# Design review: a nanobody against a dinitrogenase iron-molybdenum cofactor biosynthesis protein

The target is a dinitrogenase iron-molybdenum cofactor biosynthesis protein from Alphaproteobacteria, or possibly one domain of it.

Target sequence: MDSQTPTTRQIKVAIATGDGISVTEHFGYATRFQIWDFADGSPRQLETRPNRPACGADRSAQRREPMDESVELVADCRAVIVARIGECGVDRLTALGILAFETEDAVDSAVRELAESGLLRERVVS

Starting nanobody, numbered sequentially rather than by an antibody scheme: DVQLVESGGGLVQPGGSLRLSCAASGFTFSDYNMGWFRQAPGKEREFIGTIYGSNGYTWYAVSEKGRFTISRDNSKNTLYLQMNSLRPEDTAVYYCARPSSRTSLFLFVYWGQGTLVTVSS

This is the structural model for those sequences.
Amino acid sequence: MDSQTPTTRQIKVAIATGDGISVTEHFGYATRFQIWDFADGSPRQLETRPNRPACGADRSAQRREPMDESVELVADCRAVIVARIGECGVDRLTALGILAFETEDAVDSAVRELAESGLLRERVVS
Amino acid sequence: DVQLVESGGGLVQPGGSLRLSCAASGFTFSDYNMGWFRQAPGKEREFIGTIYGSNGYTWYAVSEKGRFTISRDNSKNTLYLQMNSLRPEDTAVYYCARPSSRTSLFLFVYWGQGTLVTVSS
């Protein structure tokens, strides 16, 4: 497969939120991720990607680790913002070059502050 | 004038814990968000995290994998960094910082002198 498709880099950020209002979810168990585009310093929400909750499916369908599903859902993102993430999740995201931030901030505040921060820039030494 | 003075650094064995303090003066501490950074020998200064003045919520870059906790005591004008499960790669000068304005979370312009943490057996 050619690696040519993404010609213009969107700067996607995934936010683990259960209620759409606050950053509330552990990365591996989040029920959904809001996806935001940060490319021009004016972040805008693109979509919400549901994660597969155990309750809605046969428990035997959890043969995949919840961490694997979360990683797949955010693999195209530059960063994730979550309430909690464990060592395994950090290692997986780091291997993909994805930044991770832990906070319990409101989603709107998180988006605004991160957009102004410079932390998402393609990058350099500080 | 704004002054930030870090303390609590020193030599600690791997696996140990250490709590750093940052004494703040010259401004209304509770009005400002505050941050911690570190700089290892030969490396660029690294962001650790920040804490809101208003509600105490925190942001962490997760390179420390949950081993560090930021807190503050507004009655003592003091910012804290609790470091657990310390490793030799945590050896660095640790700096506290204050942003330019009350509304900024990440745009730090005032810095302390730093406190050295050495993690070595």

All structures and outcomes here are computed predictions, not laboratory measurements.

1. P99A/F106L, in CDR3, is predicted to be neutral. Binder position 99 makes no consistent contact as proline or alanine. Binder Phe106 rests against target Glu113, Ser117 and Leu119; leucine trades Leu119 for Leu114 and adds a backbone hydrogen bond to Glu113. Binder Tyr52, Tyr57 and Lys65 each lose some packing, so gains and losses may cancel. The starting design remains the current lead.

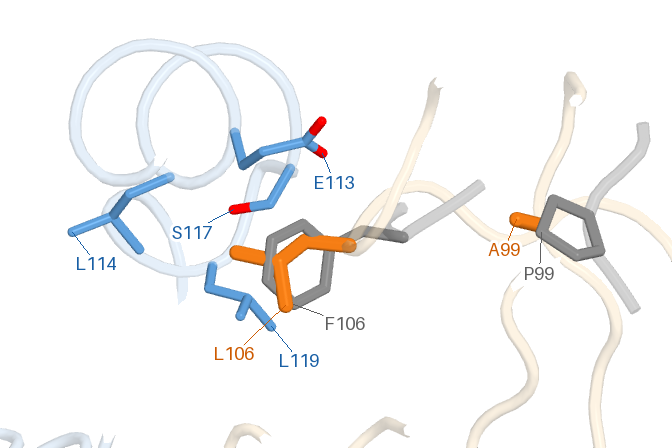
P99A/F106L, with old side chains in gray, new ones in orange, and target Glu113, Leu114, Ser117 and Leu119 in blue. Only one of the repeated predictions is pictured each time, with dashes for its possible hydrogen bonds; the description keeps to bonds found in a majority of the models.

2. Y57W/L107Y is predicted to be deleterious. In the current lead, Tyr57 of CDR2 lies against target Glu104 and Asp105, while Leu107 of CDR3 only grazes target Glu116. The mutant cannot be placed reliably on the target. Larger aromatic rings may suit these acidic surroundings poorly, but neither substitution can be blamed alone.

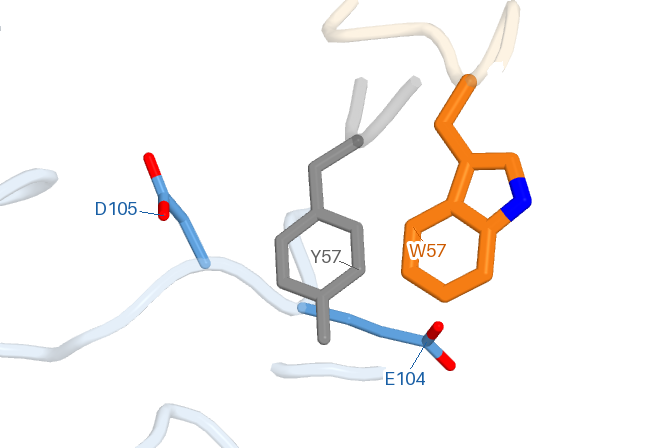
Y57W beside target Glu104 and Asp105.

3. For T103N, the prediction is neutral. This binder CDR3 residue only brushes target Glu113, whether threonine or asparagine. Exchanging small polar side chains at the rim probably alters little, and the substitution is not kept.

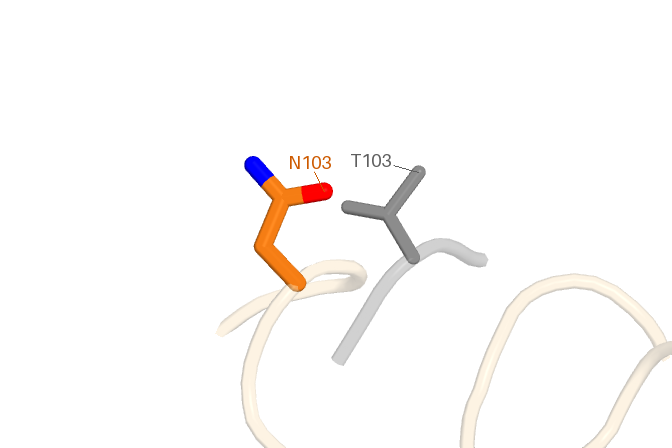
T103N, with no target residue near enough to be drawn.

4. W59N is predicted to be deleterious. Binder Trp59, in CDR2, sits against target Ile81, Phe101, Thr103 and Ala110, and hydrogen-bonds to target Thr103 and Asp105. With asparagine, no dependable binding arrangement emerges. A short polar side chain probably cannot cover the largely nonpolar patch that the indole ring occupies.

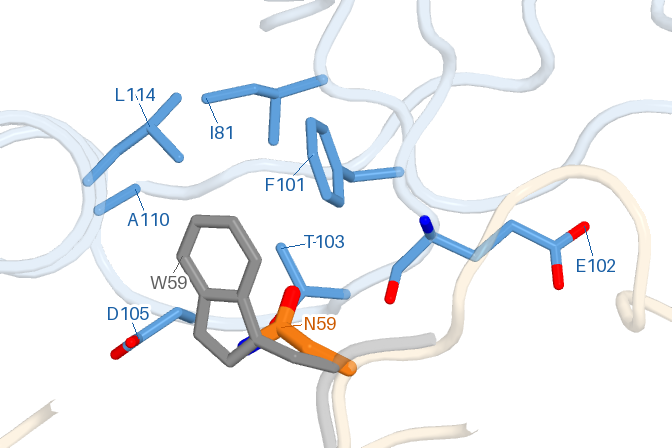
W59N overlaid on the current lead's pose, with target Ile81, Phe101, Thr103 and Ala110 among the residues shown.

5. L105H also has a deleterious predicted effect. Binder Leu105, in CDR3, leans on target Glu113 and forms a backbone hydrogen bond to it. The mutant's placement is too uncertain to assign contacts. A rigid imidazole ring may fit along this target helix less easily than an aliphatic chain.

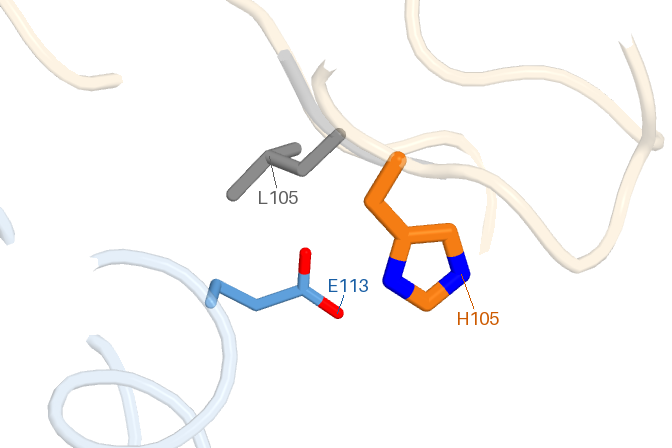
L105H overlaid on the current lead's pose, next to target Glu113.

6. F106Y/L107K is predicted to be strongly deleterious. Binder Phe106 contacts target Glu113, Ser117 and Leu119, whereas binder Leu107 hardly reaches target Glu116. The mutant yields no convincing complex, despite bringing a positive charge to an acidic region. Burying the tyrosine hydroxyl could be costly, though this pair does not separate the two effects.

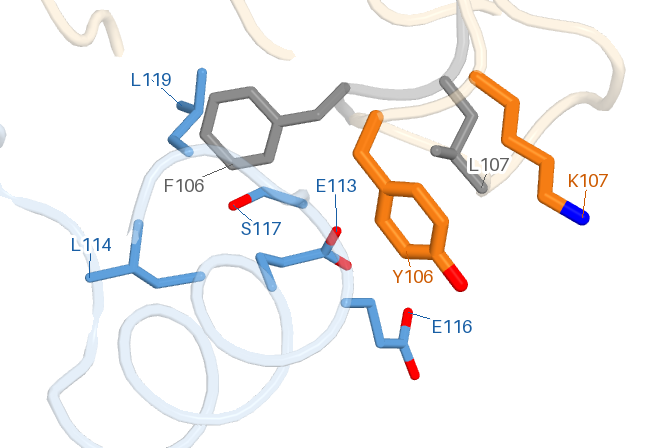
F106Y/L107K overlaid on the current lead's pose, with target Glu113, Leu114, Glu116, Ser117 and Leu119.

7. The prediction for W59I/L105R is deleterious. It replaces both the binder tryptophan that covers the patch around target Phe101 and the leucine beside target Glu113, and the resulting orientation is unresolved. Isoleucine is nonpolar but lacks the indole's breadth, which could explain the loss. The arginine's own effect is unknown.

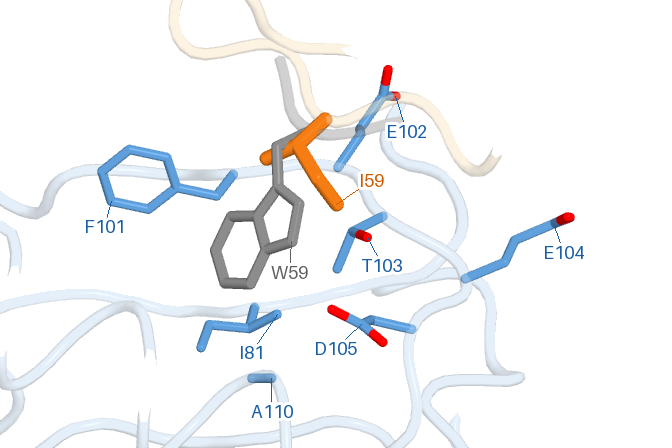
W59I overlaid on the current lead's pose, with target residues including Ile81, Phe101, Thr103 and Ala110.

8. Y57D is predicted to be beneficial. Binder Tyr57 touches target Glu104 and Asp105, while the aspartate has no lasting contact with the target. The contacts do not explain the gain, particularly as a negative charge is added near acidic residues. The ring at least appears dispensable. Y57D is carried forward, and this mutant becomes the current lead.

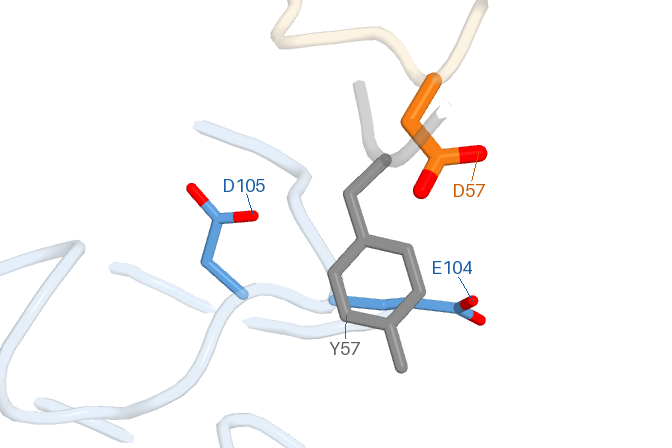
Y57D with target Glu104 and Asp105.

9. N33S/S100K is predicted to be strongly deleterious. Neither binder Asn33 in CDR1 nor Ser100 in CDR3 touches the target consistently, yet the mutant has no reliable docking position. Direct contacts offer no explanation; one or both residues may help shape the binding loops.

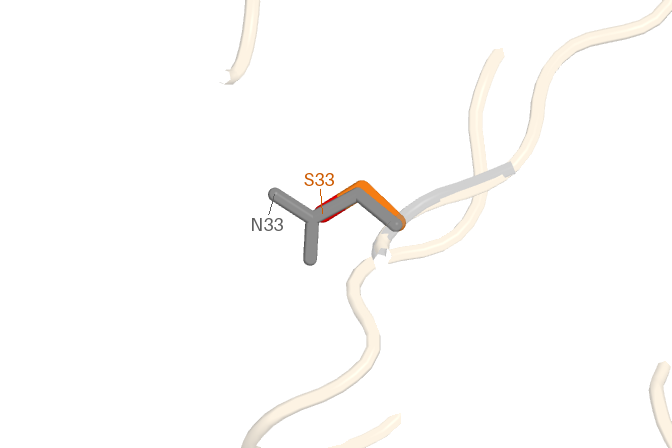
N33S overlaid on the current lead's pose, with no target residue close enough to show.

10. L105K/F106L is predicted to be strongly beneficial. Binder Lys105 preserves the packing and backbone hydrogen bond with target Glu113 and adds a salt bridge to target Asp105. Binder Leu106 retains phenylalanine's contacts with target Glu113, Ser117 and Leu119 and also reaches Leu114. Binder Trp59 now meets target Leu114 too, although it gives up its hydrogen bonds to target Thr103 and Asp105. Lysine plausibly suits the site because its hydrocarbon stem can pack while its charged tip reaches a carboxylate. The neutral result of mutant 1 hints that lysine matters more than leucine, but does not isolate it. Both substitutions join Y57D in the current lead.

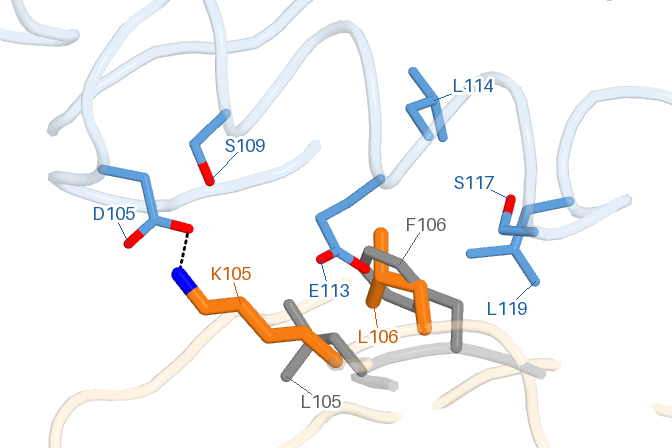
L105K/F106L with target Asp105, Ser109, Glu113, Leu114, Ser117 and Leu119.

11. S104G is deleterious in the prediction. Binder position 104, in CDR3, only skims target Glu113 before and after. Elsewhere, binder Trp59, Lys65 and Leu106 lose their packing against target Leu114, Gly86 and Ser117, respectively. In exchange, binder Lys105 gains packing against target Asp105, and binder Leu106 a backbone hydrogen bond to target Glu113. Glycine may loosen the loop and shift how the nanobody sits.

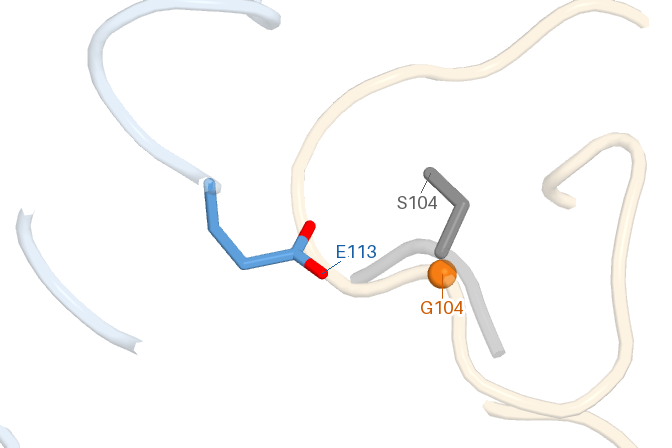
S104G near target Glu113.

12. For S104R/L106H, the predicted effect is strongly deleterious. Binder Ser104 is peripheral, but binder Leu106 nestles among target Glu113, Leu114, Ser117 and Leu119. No trustworthy complex results. A polar ring beside the target's leucines is a plausible cause, although the bulky arginine may contribute.

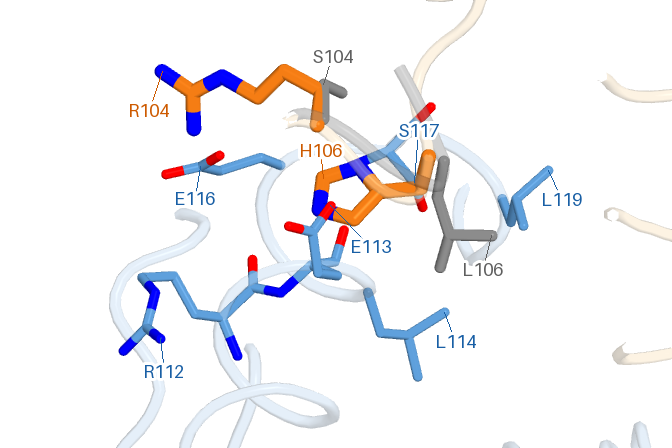
S104R/L106H overlaid on the current lead's pose, with target Arg112, Glu113, Leu114, Glu116, Ser117 and Leu119.

13. L106Y is predicted to be strongly deleterious. Binder Leu106 fits against target Leu114 and Leu119, whereas the tyrosine mutant has no well-defined placement. Phenylalanine is accommodated here in earlier designs, so the hydroxyl is a likelier problem than the ring itself. That reading also fits mutant 6.

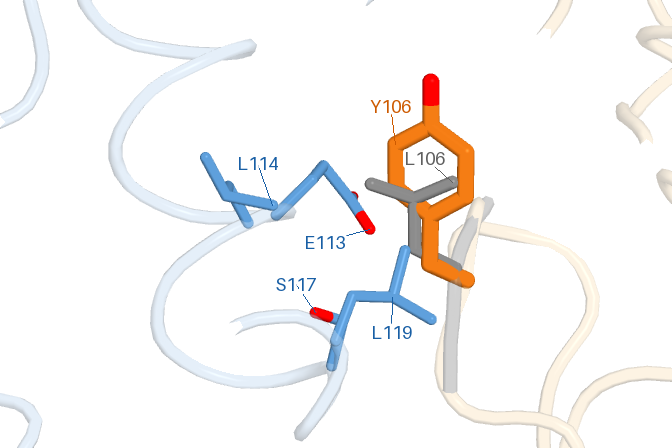
L106Y overlaid on the current lead's pose, with target Glu113, Leu114, Ser117 and Leu119.

14. G53S/L106S gives a strongly deleterious prediction. Binder Gly53, in CDR2, has no regular target partner, and the mutant's contacts cannot be established. Serine at binder position 106 is probably too small and polar to replace leucine against target Leu114 and Leu119. An effect of G53S on loop shape cannot be excluded.

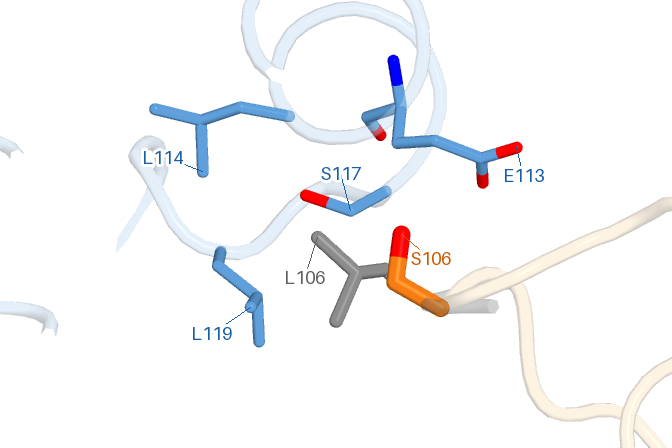
L106S overlaid on the current lead's pose, with target Glu113, Leu114, Ser117 and Leu119.

15. K105S is predicted to be strongly deleterious. Binder Ser105 still touches target Glu113 and keeps the backbone hydrogen bond, but the salt bridge to target Asp105 disappears. Binder Trp59 also loses target Leu114, and binder Lys65 loses both its hydrogen bond to the target Ile85 backbone and its contact with target Gly86. This single substitution supports a major role for lysine at binder position 105, probably through a charge pair that steadies the wider interface.

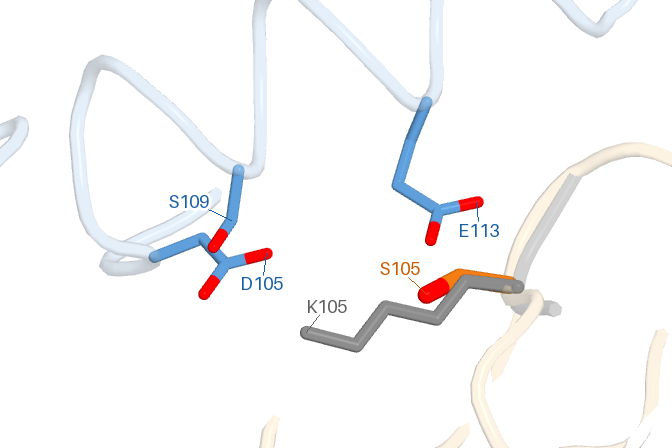
K105S with target Asp105, Ser109 and Glu113.

16. W59Q has a strongly deleterious predicted effect. In the current lead, Trp59 spans target Ile81, Phe101, Thr103, Ala110 and Leu114; with glutamine, the nanobody cannot be positioned with confidence. Since this tryptophan no longer makes its earlier hydrogen bonds, its value probably lies in its broad nonpolar face, consistent with the asparagine and isoleucine mutants.

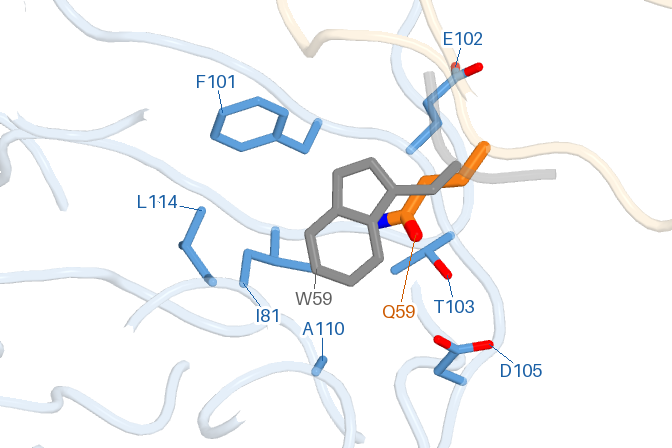
W59Q overlaid on the current lead's pose, with target residues including Ile81, Phe101, Thr103, Ala110 and Leu114.

17. L106H is predicted to be strongly deleterious. Binder Leu106's fit among target Glu113, Leu114, Ser117 and Leu119 gives way to an uncertain complex. Histidine is therefore enough to cause a large loss without the arginine of mutant 12. As with tyrosine and serine, polarity beside the target's leucines is the likely difficulty, and the current lead is unchanged.

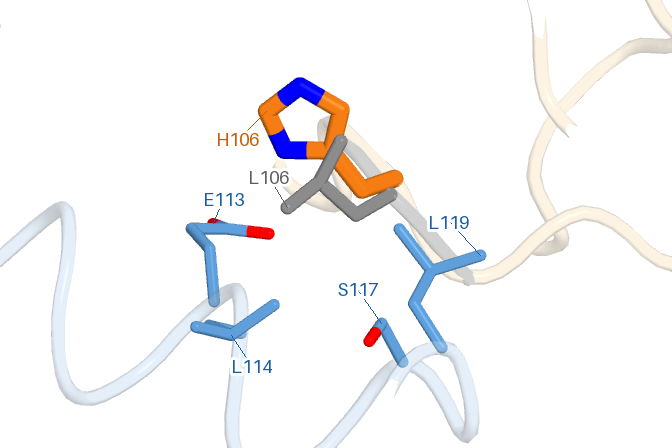
L106H overlaid on the current lead's pose, with target Glu113, Leu114, Ser117 and Leu119.

The best design overall is mutant 10, which carries Y57D/L105K/F106L. It is predicted to be far better than the starting nanobody, with moderate confidence in the modelled interface.

Final sequence: DVQLVESGGGLVQPGGSLRLSCAASGFTFSDYNMGWFRQAPGKEREFIGTIYGSNGDTWYAVSEKGRFTISRDNSKNTLYLQMNSLRPEDTAVYYCARPSSRTSKLLFVYWGQGTLVTVSS

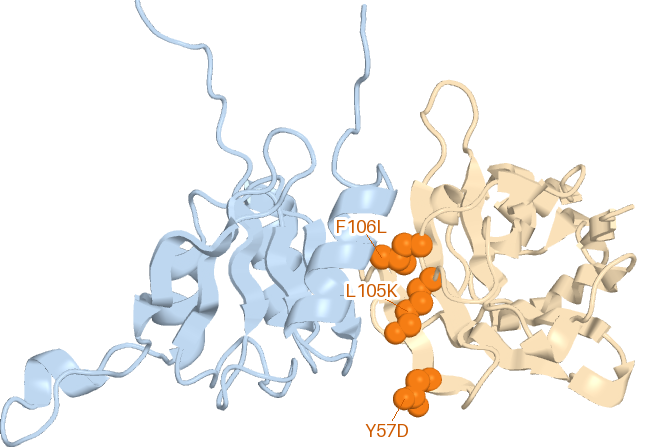
The whole final complex, with the target in pale blue, the binder in pale orange and the Y57D/L105K/F106L side chains as orange spheres.

The predictions favor three side chains at the heart of this interface. Binder position 59 calls for a large aromatic, tryptophan, over the patch around target Ile81 and Phe101. Binder position 105 does best with lysine, which lies along target Glu113 and pairs with target Asp105. Binder position 106 needs a nonpolar side chain near target Leu114 and Leu119; the best design has leucine, and phenylalanine is tolerated.

The framework also carries much of the modelled interface, although no substitution tests it. Binder Tyr60 and Val62 form backbone-to-backbone hydrogen bonds with the target strand at Glu102 and Ala100, respectively. Binder Phe47 and Ala61 rest on target Phe101, and binder Glu44 meets target Arg123. Binder Lys65 forms a salt bridge with target Glu102, while lying near the like charge of target Arg84.

At the edges, the predictions prefer aspartate to tyrosine at binder position 57 and accept asparagine at binder position 103. They disfavor shrinking binder Trp59, placing histidine or serine at 105, adding polar groups at 106, and using glycine at 104. The paired substitutions N33S/S100K and Y57W/L107Y are also best avoided, though the responsible member of each pair is unknown.